A nanobody against an MmcQ/YjbR family protein

How does a binder grip a surface where greasy side chains lie among positive charges? Methionines, tryptophans and a phenylalanine offer hydrophobic contact, while the lysines and arginines beside them need water or polar partners. That is the problem posed by our target, an MmcQ/YjbR family DNA-binding protein from a Candidatus Bathyarchaeota archaeon. All structures and binding effects here are computed, not measured, and may be mistaken.

Here is the target: MKTTTKKAKLIKIDPRFERVAADYTGDPSVKRGRMFSSENVLSVNGKIFAMLNKGRFVLKLPKERVDQLVSQRLGLNWGPGPRRLMKEWVAIESTKPSWVELAREAYEFVKEPRS

Here is the starting nanobody: QVQLQESGGGLVQAGGSLRLSCAASERISNLSTMGWFRQGPGKEREFAAAIIIELDMTYYADSVKGRFTISRDNDKNTVYLQMNSLKPDDTAVYYCAAIPLGHFSYSGNPKDFAYWGQGTQVTVSS

Here is the predicted structure of the unmutated complex.
């Protein structure tokens, strides 16, 4: 097999994210991938719910849940740039909340059709 | 089957600007990624810019960073490439490309893109 396709693409393994991803290996609606500088991306029905972006655990959650996590100093509002923060995205700053449990919340939020 | 149609190419003097458009045959919210590749005379097709539609995240090749800006208009199903401070080395056929939902590209490898436009010529004269 072509070893060259994977050498420059060997991404740092984050055991915490591996534990998150493991919950979804049997779910055909969930896909795992990488995009540009994002090491790991999980999507359900084509929509992203969790990823590692620049080493930070980033999740899509309802605005009220994002605000709660931010107010508790467990995360920060996240967006694609410092001036473009998004209301339903949070980067987790603390080791206190379970990544597995937060990813499950994000999965349930995202898998439900809304529009 | 998504069809992509580029427009906006042409002849421009060095230092000038052009804006390329890429219209998609369906809603771009049904796509994971849209991007631009270019192929200069006698060269291989190379990545120029991409946008992750869901996240509005943008990525640029080093050769165009700071000069080119990718953007989108969901209502028009269109992605744009604003090209400023153009140089003769930017002369190329520019291709729009896209990746369907649920798929991703690690580094802008053209093999990861499922849909391609036919290209539009940009010529930058000195």
């Amino acid at each position: 097999m072509k070893t060259t396709t994977k050498k420059a693409k060997l991404i740092k393994i984050d055991p915490r994210f591996e534990r998150v991803a493991a919950d979804y290996t049997g779910d055909p609606s969930v896909k795992r991938g990488r995009m540009f500088s994002s090491e790991n991306v999980l999507s359900v029905n084509g929509k992203i719910f969790a990823m590692l972006n620049k080493g930070r655990f980033v999740l899509k959650l309802p605005k009220e849940r994002v605000d709660q996590l931010v107010s508790q100093r467990l995360g920060l509002n996240w967006g694609p740039g410092p001036r473009r923060l998004m209301k339903e995205w949070v980067a987790i700053e603390s080791t206190k909340p379970s990544w597995v449990e937060l990813a499950r919340e994000a999965y349930e939020f995202v898998k439900e059709p809304r529009s | 089957q998504v069809q992509l149609q580029e427009s906006g190419g042409g002849l421009v003097q060095a230092g000038g600007s052009l804006r390329l458009s890429c219209a998609a045959s369906e809603r771009i919210s049904n796509l994971s990624t849209m991007g631009w590749f270019r192929q200069g005379p006698g060269k291989e097709r190379e990545f120029a810019a991409a946008i992750i539609i869901e996240l509005d995240m943008t990525y640029y090749a080093d050769s165009v960073k700071g000069r080119f800006t990718i953007s989108r208009d969901n209502d028009k199903n269109t992605v744009y490439l604003q090209m400023n401070s153009l140089k003769p080395d930017d002369t190329a056929v520019y291709y729009c490309a896209a990746i369907p939902l649920g798929h991703f590209s690690y580094s802008g490898n053209p093999k990861d893109f499922a849909y391609w436009g036919q290209g539009t010529q940009v010529t930058v004269s000195s």

Numbering runs sequentially along each chain, with no antibody scheme. At the start, the nanobody's Phe47, Ala50, Ile52 and Tyr59 gather around target Phe36, while its CDR2 and CDR3 loops also reach the neighboring strands. Each step changes the best nanobody so far, which we call the parent.

We begin with tyrosine in place of Leu55, in CDR2, and it is predicted to bind much worse. The leucine nestles among target Ile48, Met51, Trp78 and Trp89. The variant cannot be placed reliably, so we can only infer that the larger ring fits poorly in this parent.

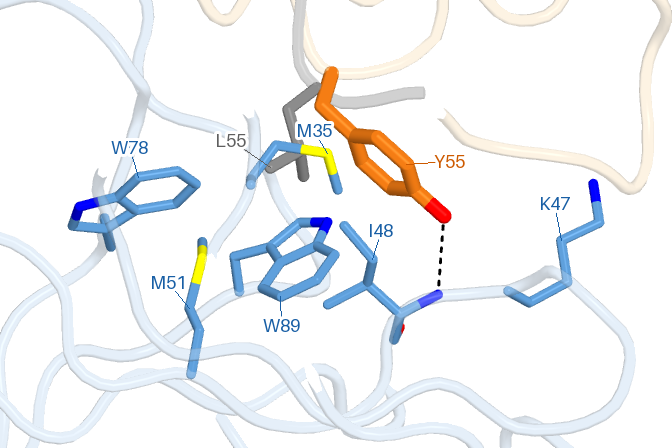
Tyrosine (orange) in place of Leu55 (gray), with target residues in blue, including Ile48, Met51, Trp78 and Trp89. The close-ups each come from a single predicted structure, whose polar contacts are dashed; the text goes by what most predictions agree on, which may be fewer bonds.

Next come lysine in place of Met57 and isoleucine in place of Tyr106. Together they are expected to reduce affinity greatly. The methionine lies against target Trp78 and Pro80; the tyrosine rests on target Arg34 and shares a backbone hydrogen bond with Phe36. No dependable complex emerges, and either change could be responsible.

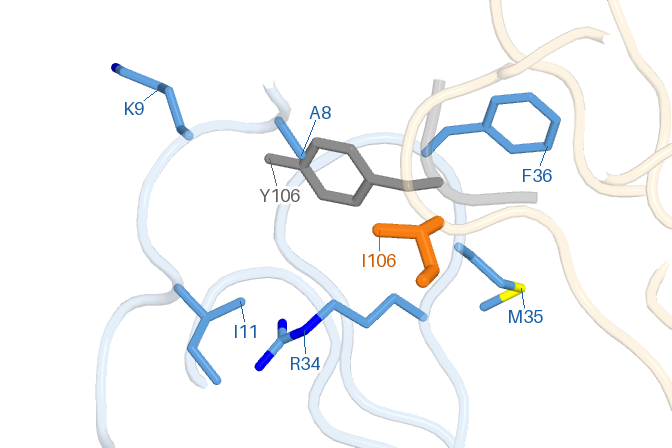
Isoleucine in place of Tyr106, with target Arg34, Met35 and Phe36.

Glutamate in place of Asp56, in CDR2, is predicted to leave binding about the same. Both acids form a salt bridge with target Arg84. The longer one leans against that arginine, but a backbone hydrogen bond to it disappears. This looks like an even trade, and the parent stays.

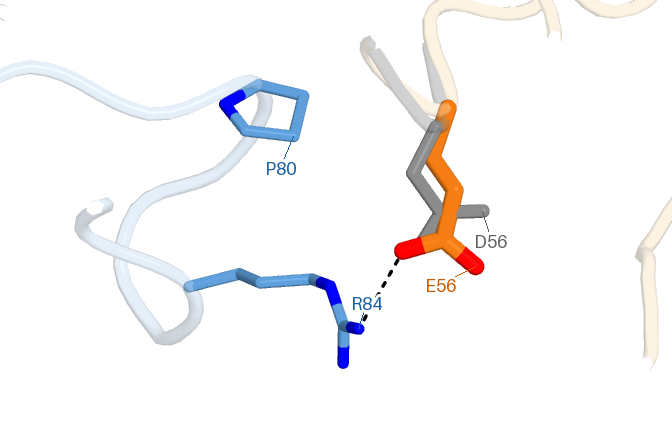
Glutamate in place of Asp56, beside target Pro80 and Arg84.

In CDR3, valine in place of Leu101 with tyrosine in place of Phe104 is expected to reduce affinity. The leucine only grazes target Gly46, and valine makes no lasting contact. Tyrosine keeps the phenylalanine's target partners, Met35, Val41 and Ile48. Its hydroxyl may be unwelcome in such nonpolar company, though this step cannot separate the changes.

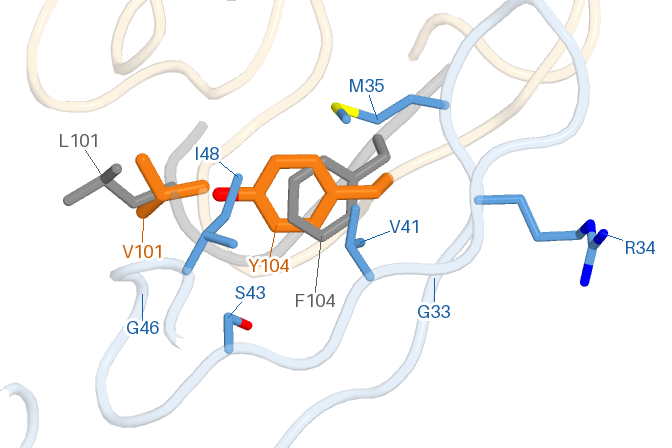
Valine in place of Leu101 and tyrosine in place of Phe104, near target Met35, Val41, Gly46 and Ile48.

With valine in place of Gly108, also in CDR3, the nanobody is predicted to bind worse. Glycine hardly meets target Phe36, whereas valine presses against it. However, the backbone hydrogen bond between nanobody Tyr106 and that phenylalanine is lost, suggesting that the added bulk pushes the two backbones out of alignment.

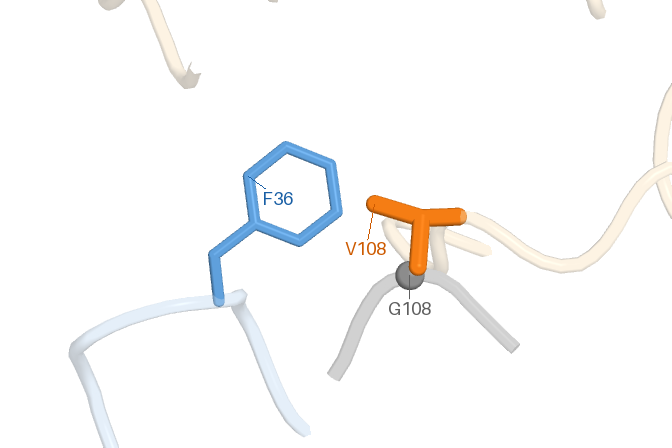
Valine in place of Gly108, next to target Phe36.

Now take valine in place of Tyr59 and arginine in place of Tyr106. This pair is expected to enhance affinity, and it gives us a new parent. Valine still touches target Phe36, and arginine preserves both the backbone bond to Phe36 and the contact with target Arg34, despite their like charges. Nanobody Leu55 gains contact with target Met35, while nanobody Ala50 leaves target Phe36. These contacts do not clearly explain the gain, and neither change can claim it alone.

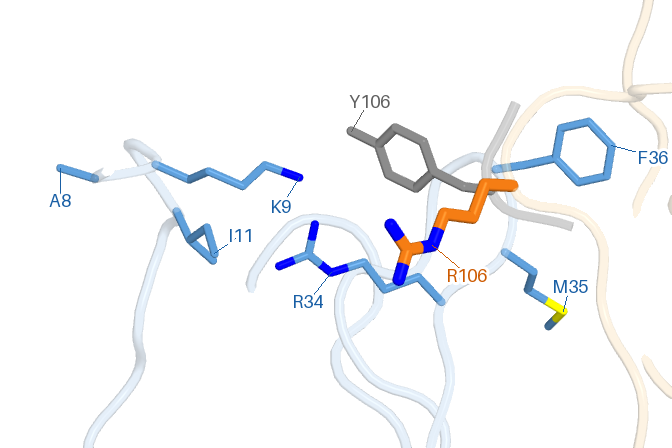
Arginine in place of Tyr106, with target Arg34, Met35 and Phe36.

On this parent, leucine in place of Glu54 plus asparagine in place of Phe104 is predicted to bind far worse. The CDR2 glutamate lies against target Lys47, Ile48 and Trp89 and hydrogen bonds to the Ile48 backbone. A leucine side chain cannot make that bond, and asparagine is a poor substitute for a ring on target Met35, Val41 and Ile48. Either loss could matter, but the variant's position is uncertain.

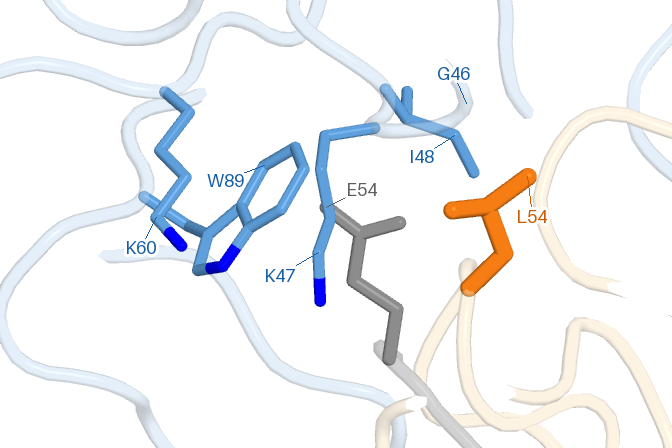
Leucine in place of Glu54, overlaid on the parent's pose, with target Lys47, Ile48 and Trp89.

Tyrosine in place of Leu55 returns, now alongside Val59 and Arg106, and is expected to reduce affinity sharply. Here the leucine touches target Met35, Ile48, Met51, Trp78 and Trp89. With tyrosine, no trustworthy arrangement appears, so this parent also seems unable to accommodate the ring.

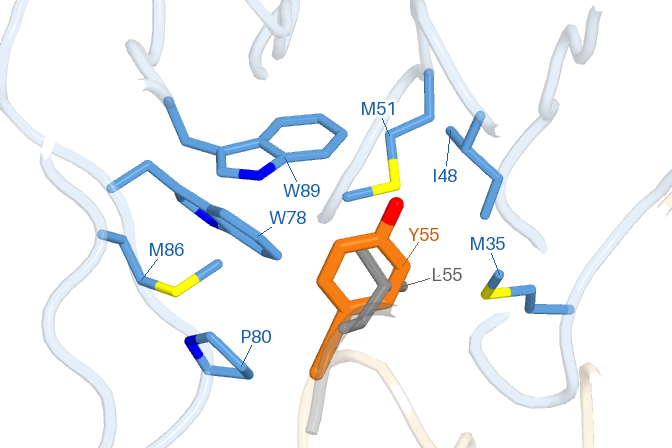
Tyrosine in place of Leu55, among target Met35, Ile48, Met51, Trp78 and Trp89.

The next step combines valine in place of Ser29, in CDR1, with valine in place of Gly108, and is predicted to bind worse. Position 29 gives up a faint contact with target Lys47. Val108 again meets target Phe36, and nanobody residue 106 again loses its backbone bond there. The repetition points toward Val108, although the other change may contribute.

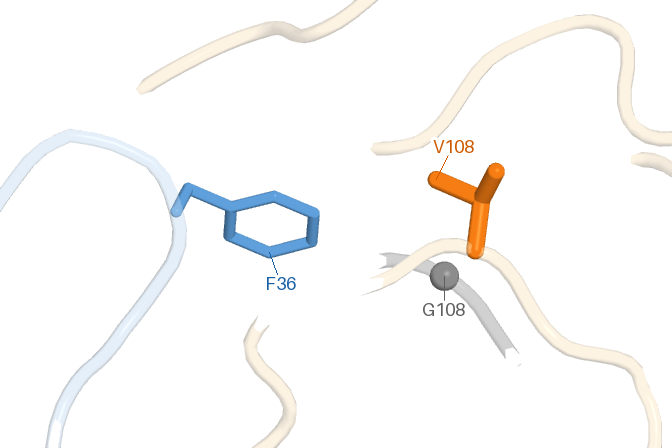
Valine in place of Gly108, beside target Phe36.

Valine in place of Phe104, together with phenylalanine in place of Ser105, is expected to reduce affinity by a wide margin. One change shrinks the side chain covering target Met35, Val41 and Ile48. The other puts a ring where serine just brushes target Arg34, Met35 and Phe36. A gap and crowding are both plausible, but there is no reliable structure to check.

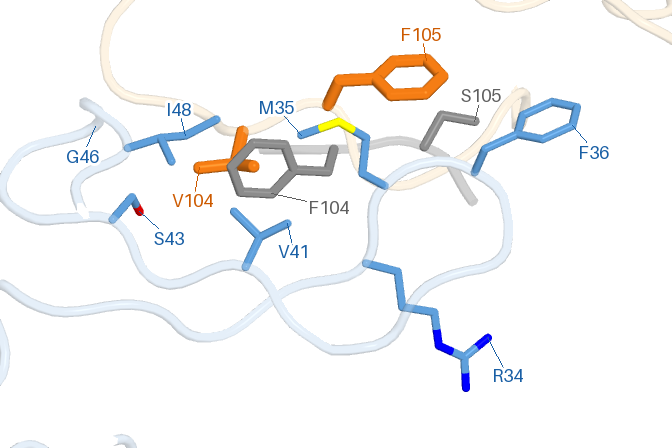
Valine in place of Phe104 and phenylalanine in place of Ser105, with target Met35, Phe36, Val41 and Ile48.

A variant with arginine in place of Leu55 and methionine in place of Ser107 is predicted to bind much worse. The serine only skims target Phe36, while the leucine occupies the hydrophobic patch around target Met51, Trp78 and Trp89. Burying a charge there is probably costly, though the binding geometry is unresolved and methionine may share the blame.

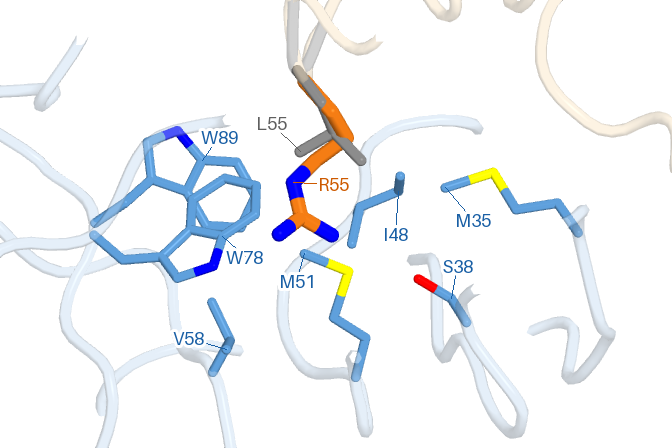
Arginine in place of Leu55, overlaid on the parent's pose, among target Ile48, Met51, Trp78 and Trp89.

Glutamine in place of Met57, in CDR2, is expected to reduce affinity. It keeps the methionine's contact with target Pro80 and even adds a hydrogen bond to target Ser37. Presumably that bond does not repay the cost of taking an amide out of water.

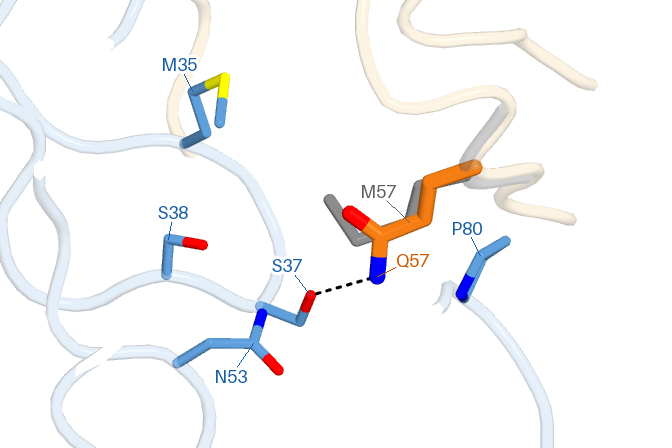
Glutamine in place of Met57, near target Ser37 and Pro80.

Put proline in place of Met57, and the design is predicted to bind far worse. The parent's methionine reaches target Pro80, but the variant finds no convincing placement. Proline is short and restricts the backbone, so it may distort CDR2.

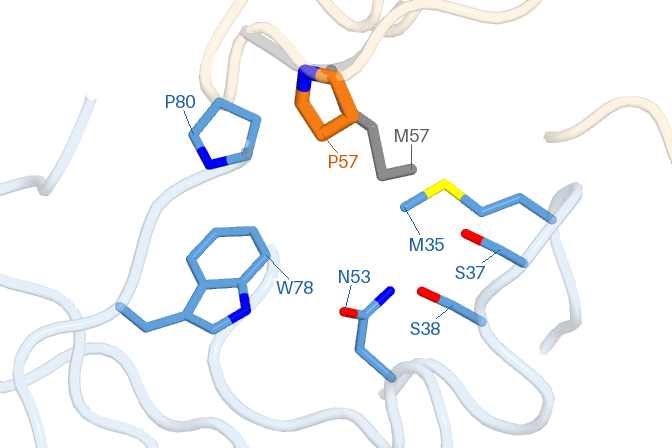
Proline in place of Met57, overlaid on the parent's pose, near target Ser37, Trp78 and Pro80.

Glutamine in place of Glu54 is expected to enhance affinity, and it is carried forward. The contacts with target Lys47, Ile48 and Trp89 persist, as does the hydrogen bond to the Ile48 backbone, so they do not explain the gain. Perhaps a neutral amide is easier to bury than a carboxylate, even next to a lysine.

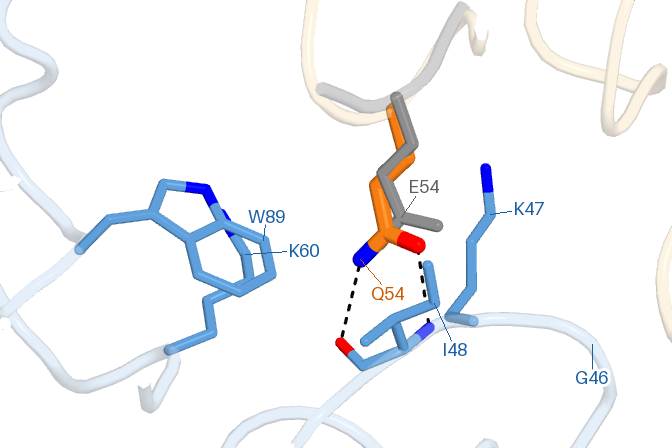
Glutamine in place of Glu54, with target Lys47, Ile48, Lys60 and Trp89.

Now we have tyrosine in place of Leu55 with threonine in place of Ser105. This design is predicted to bind better and becomes the parent. Tyrosine retains target Met51, Trp78 and Trp89 while releasing Met35 and Ile48. Threonine, like serine, touches target Phe36 and bonds to its backbone. Meanwhile, nanobody Phe104 leaves target Ile48 and gains Lys31 and Gly33. Since Tyr55 fares so poorly in earlier parents, Gln54, Thr105 or both may allow a shift that accommodates it. We cannot tell whether the tyrosine itself helps.

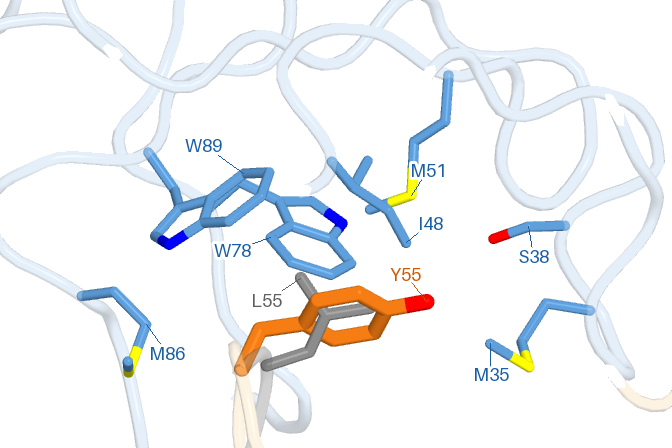
Tyrosine in place of Leu55, with target Met35, Ile48, Met51, Trp78 and Trp89.

Valine in place of Ser32 with arginine in place of Tyr55 is expected to reduce affinity greatly. The CDR1 serine scarcely reaches target Met35, whereas the tyrosine sits against target Met51, Trp78 and Trp89. No credible complex results. Charge in that patch is again a suspect, though again it does not come alone.

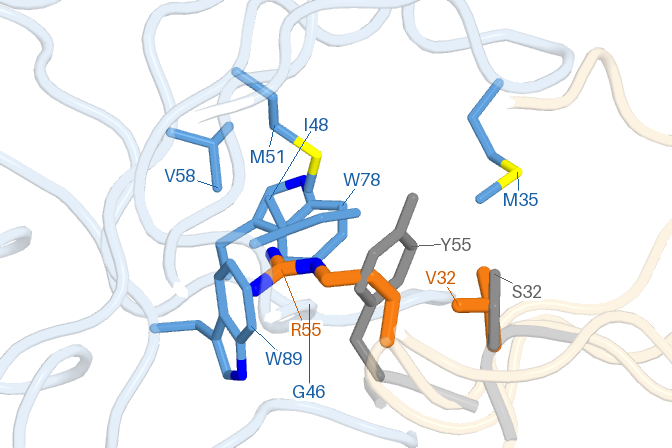
Valine in place of Ser32 and arginine in place of Tyr55, overlaid on the parent's pose, with target Met35, Met51, Trp78 and Trp89.

The best design overall carries Gln54, Tyr55, Val59, Thr105 and Arg106. It is predicted to bind far better than the starting nanobody, and its interface is modelled with confidence.

Here is its sequence: QVQLQESGGGLVQAGGSLRLSCAASERISNLSTMGWFRQGPGKEREFAAAIIIQYDMTVYADSVKGRFTISRDNDKNTVYLQMNSLKPDDTAVYYCAAIPLGHFTRSGNPKDFAYWGQGTQVTVSS

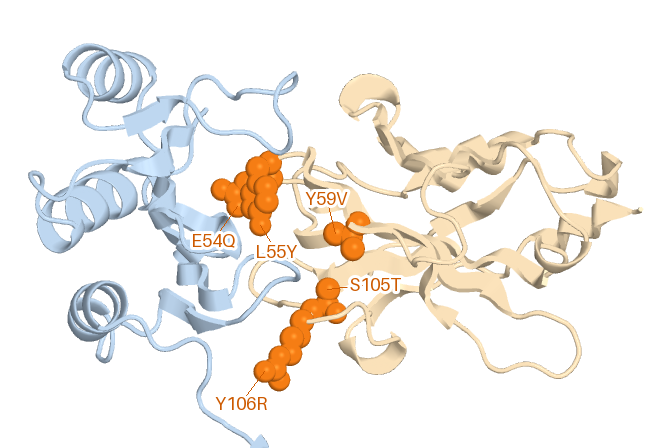
The whole final complex, with the target pale blue, the nanobody pale orange and the side chains that differ from the start as orange spheres.

So what does this target want? The predictions favor a nonpolar cradle for target Phe36, built from nanobody Phe47, Ala50, Ile52 and Val59, with backbone hydrogen bonds from positions 105 and 106. They favor a neutral hydrogen-bonding glutamine at 54, facing target Ile48, and leucine or, in suitable company, tyrosine at 55, against the target's tryptophans. Either acid serves at 56, opposite target Arg84. Methionine at 57 and phenylalanine at 104 supply further hydrophobic contact.

The predictions argue against valine at 108 and against glutamine or proline at 57. On the less direct evidence of paired changes, they also discourage arginine at 55 and smaller or more polar side chains at 104. Above all, they favor keeping the hydrophobic patches covered and the backbone pairing with target Phe36 intact.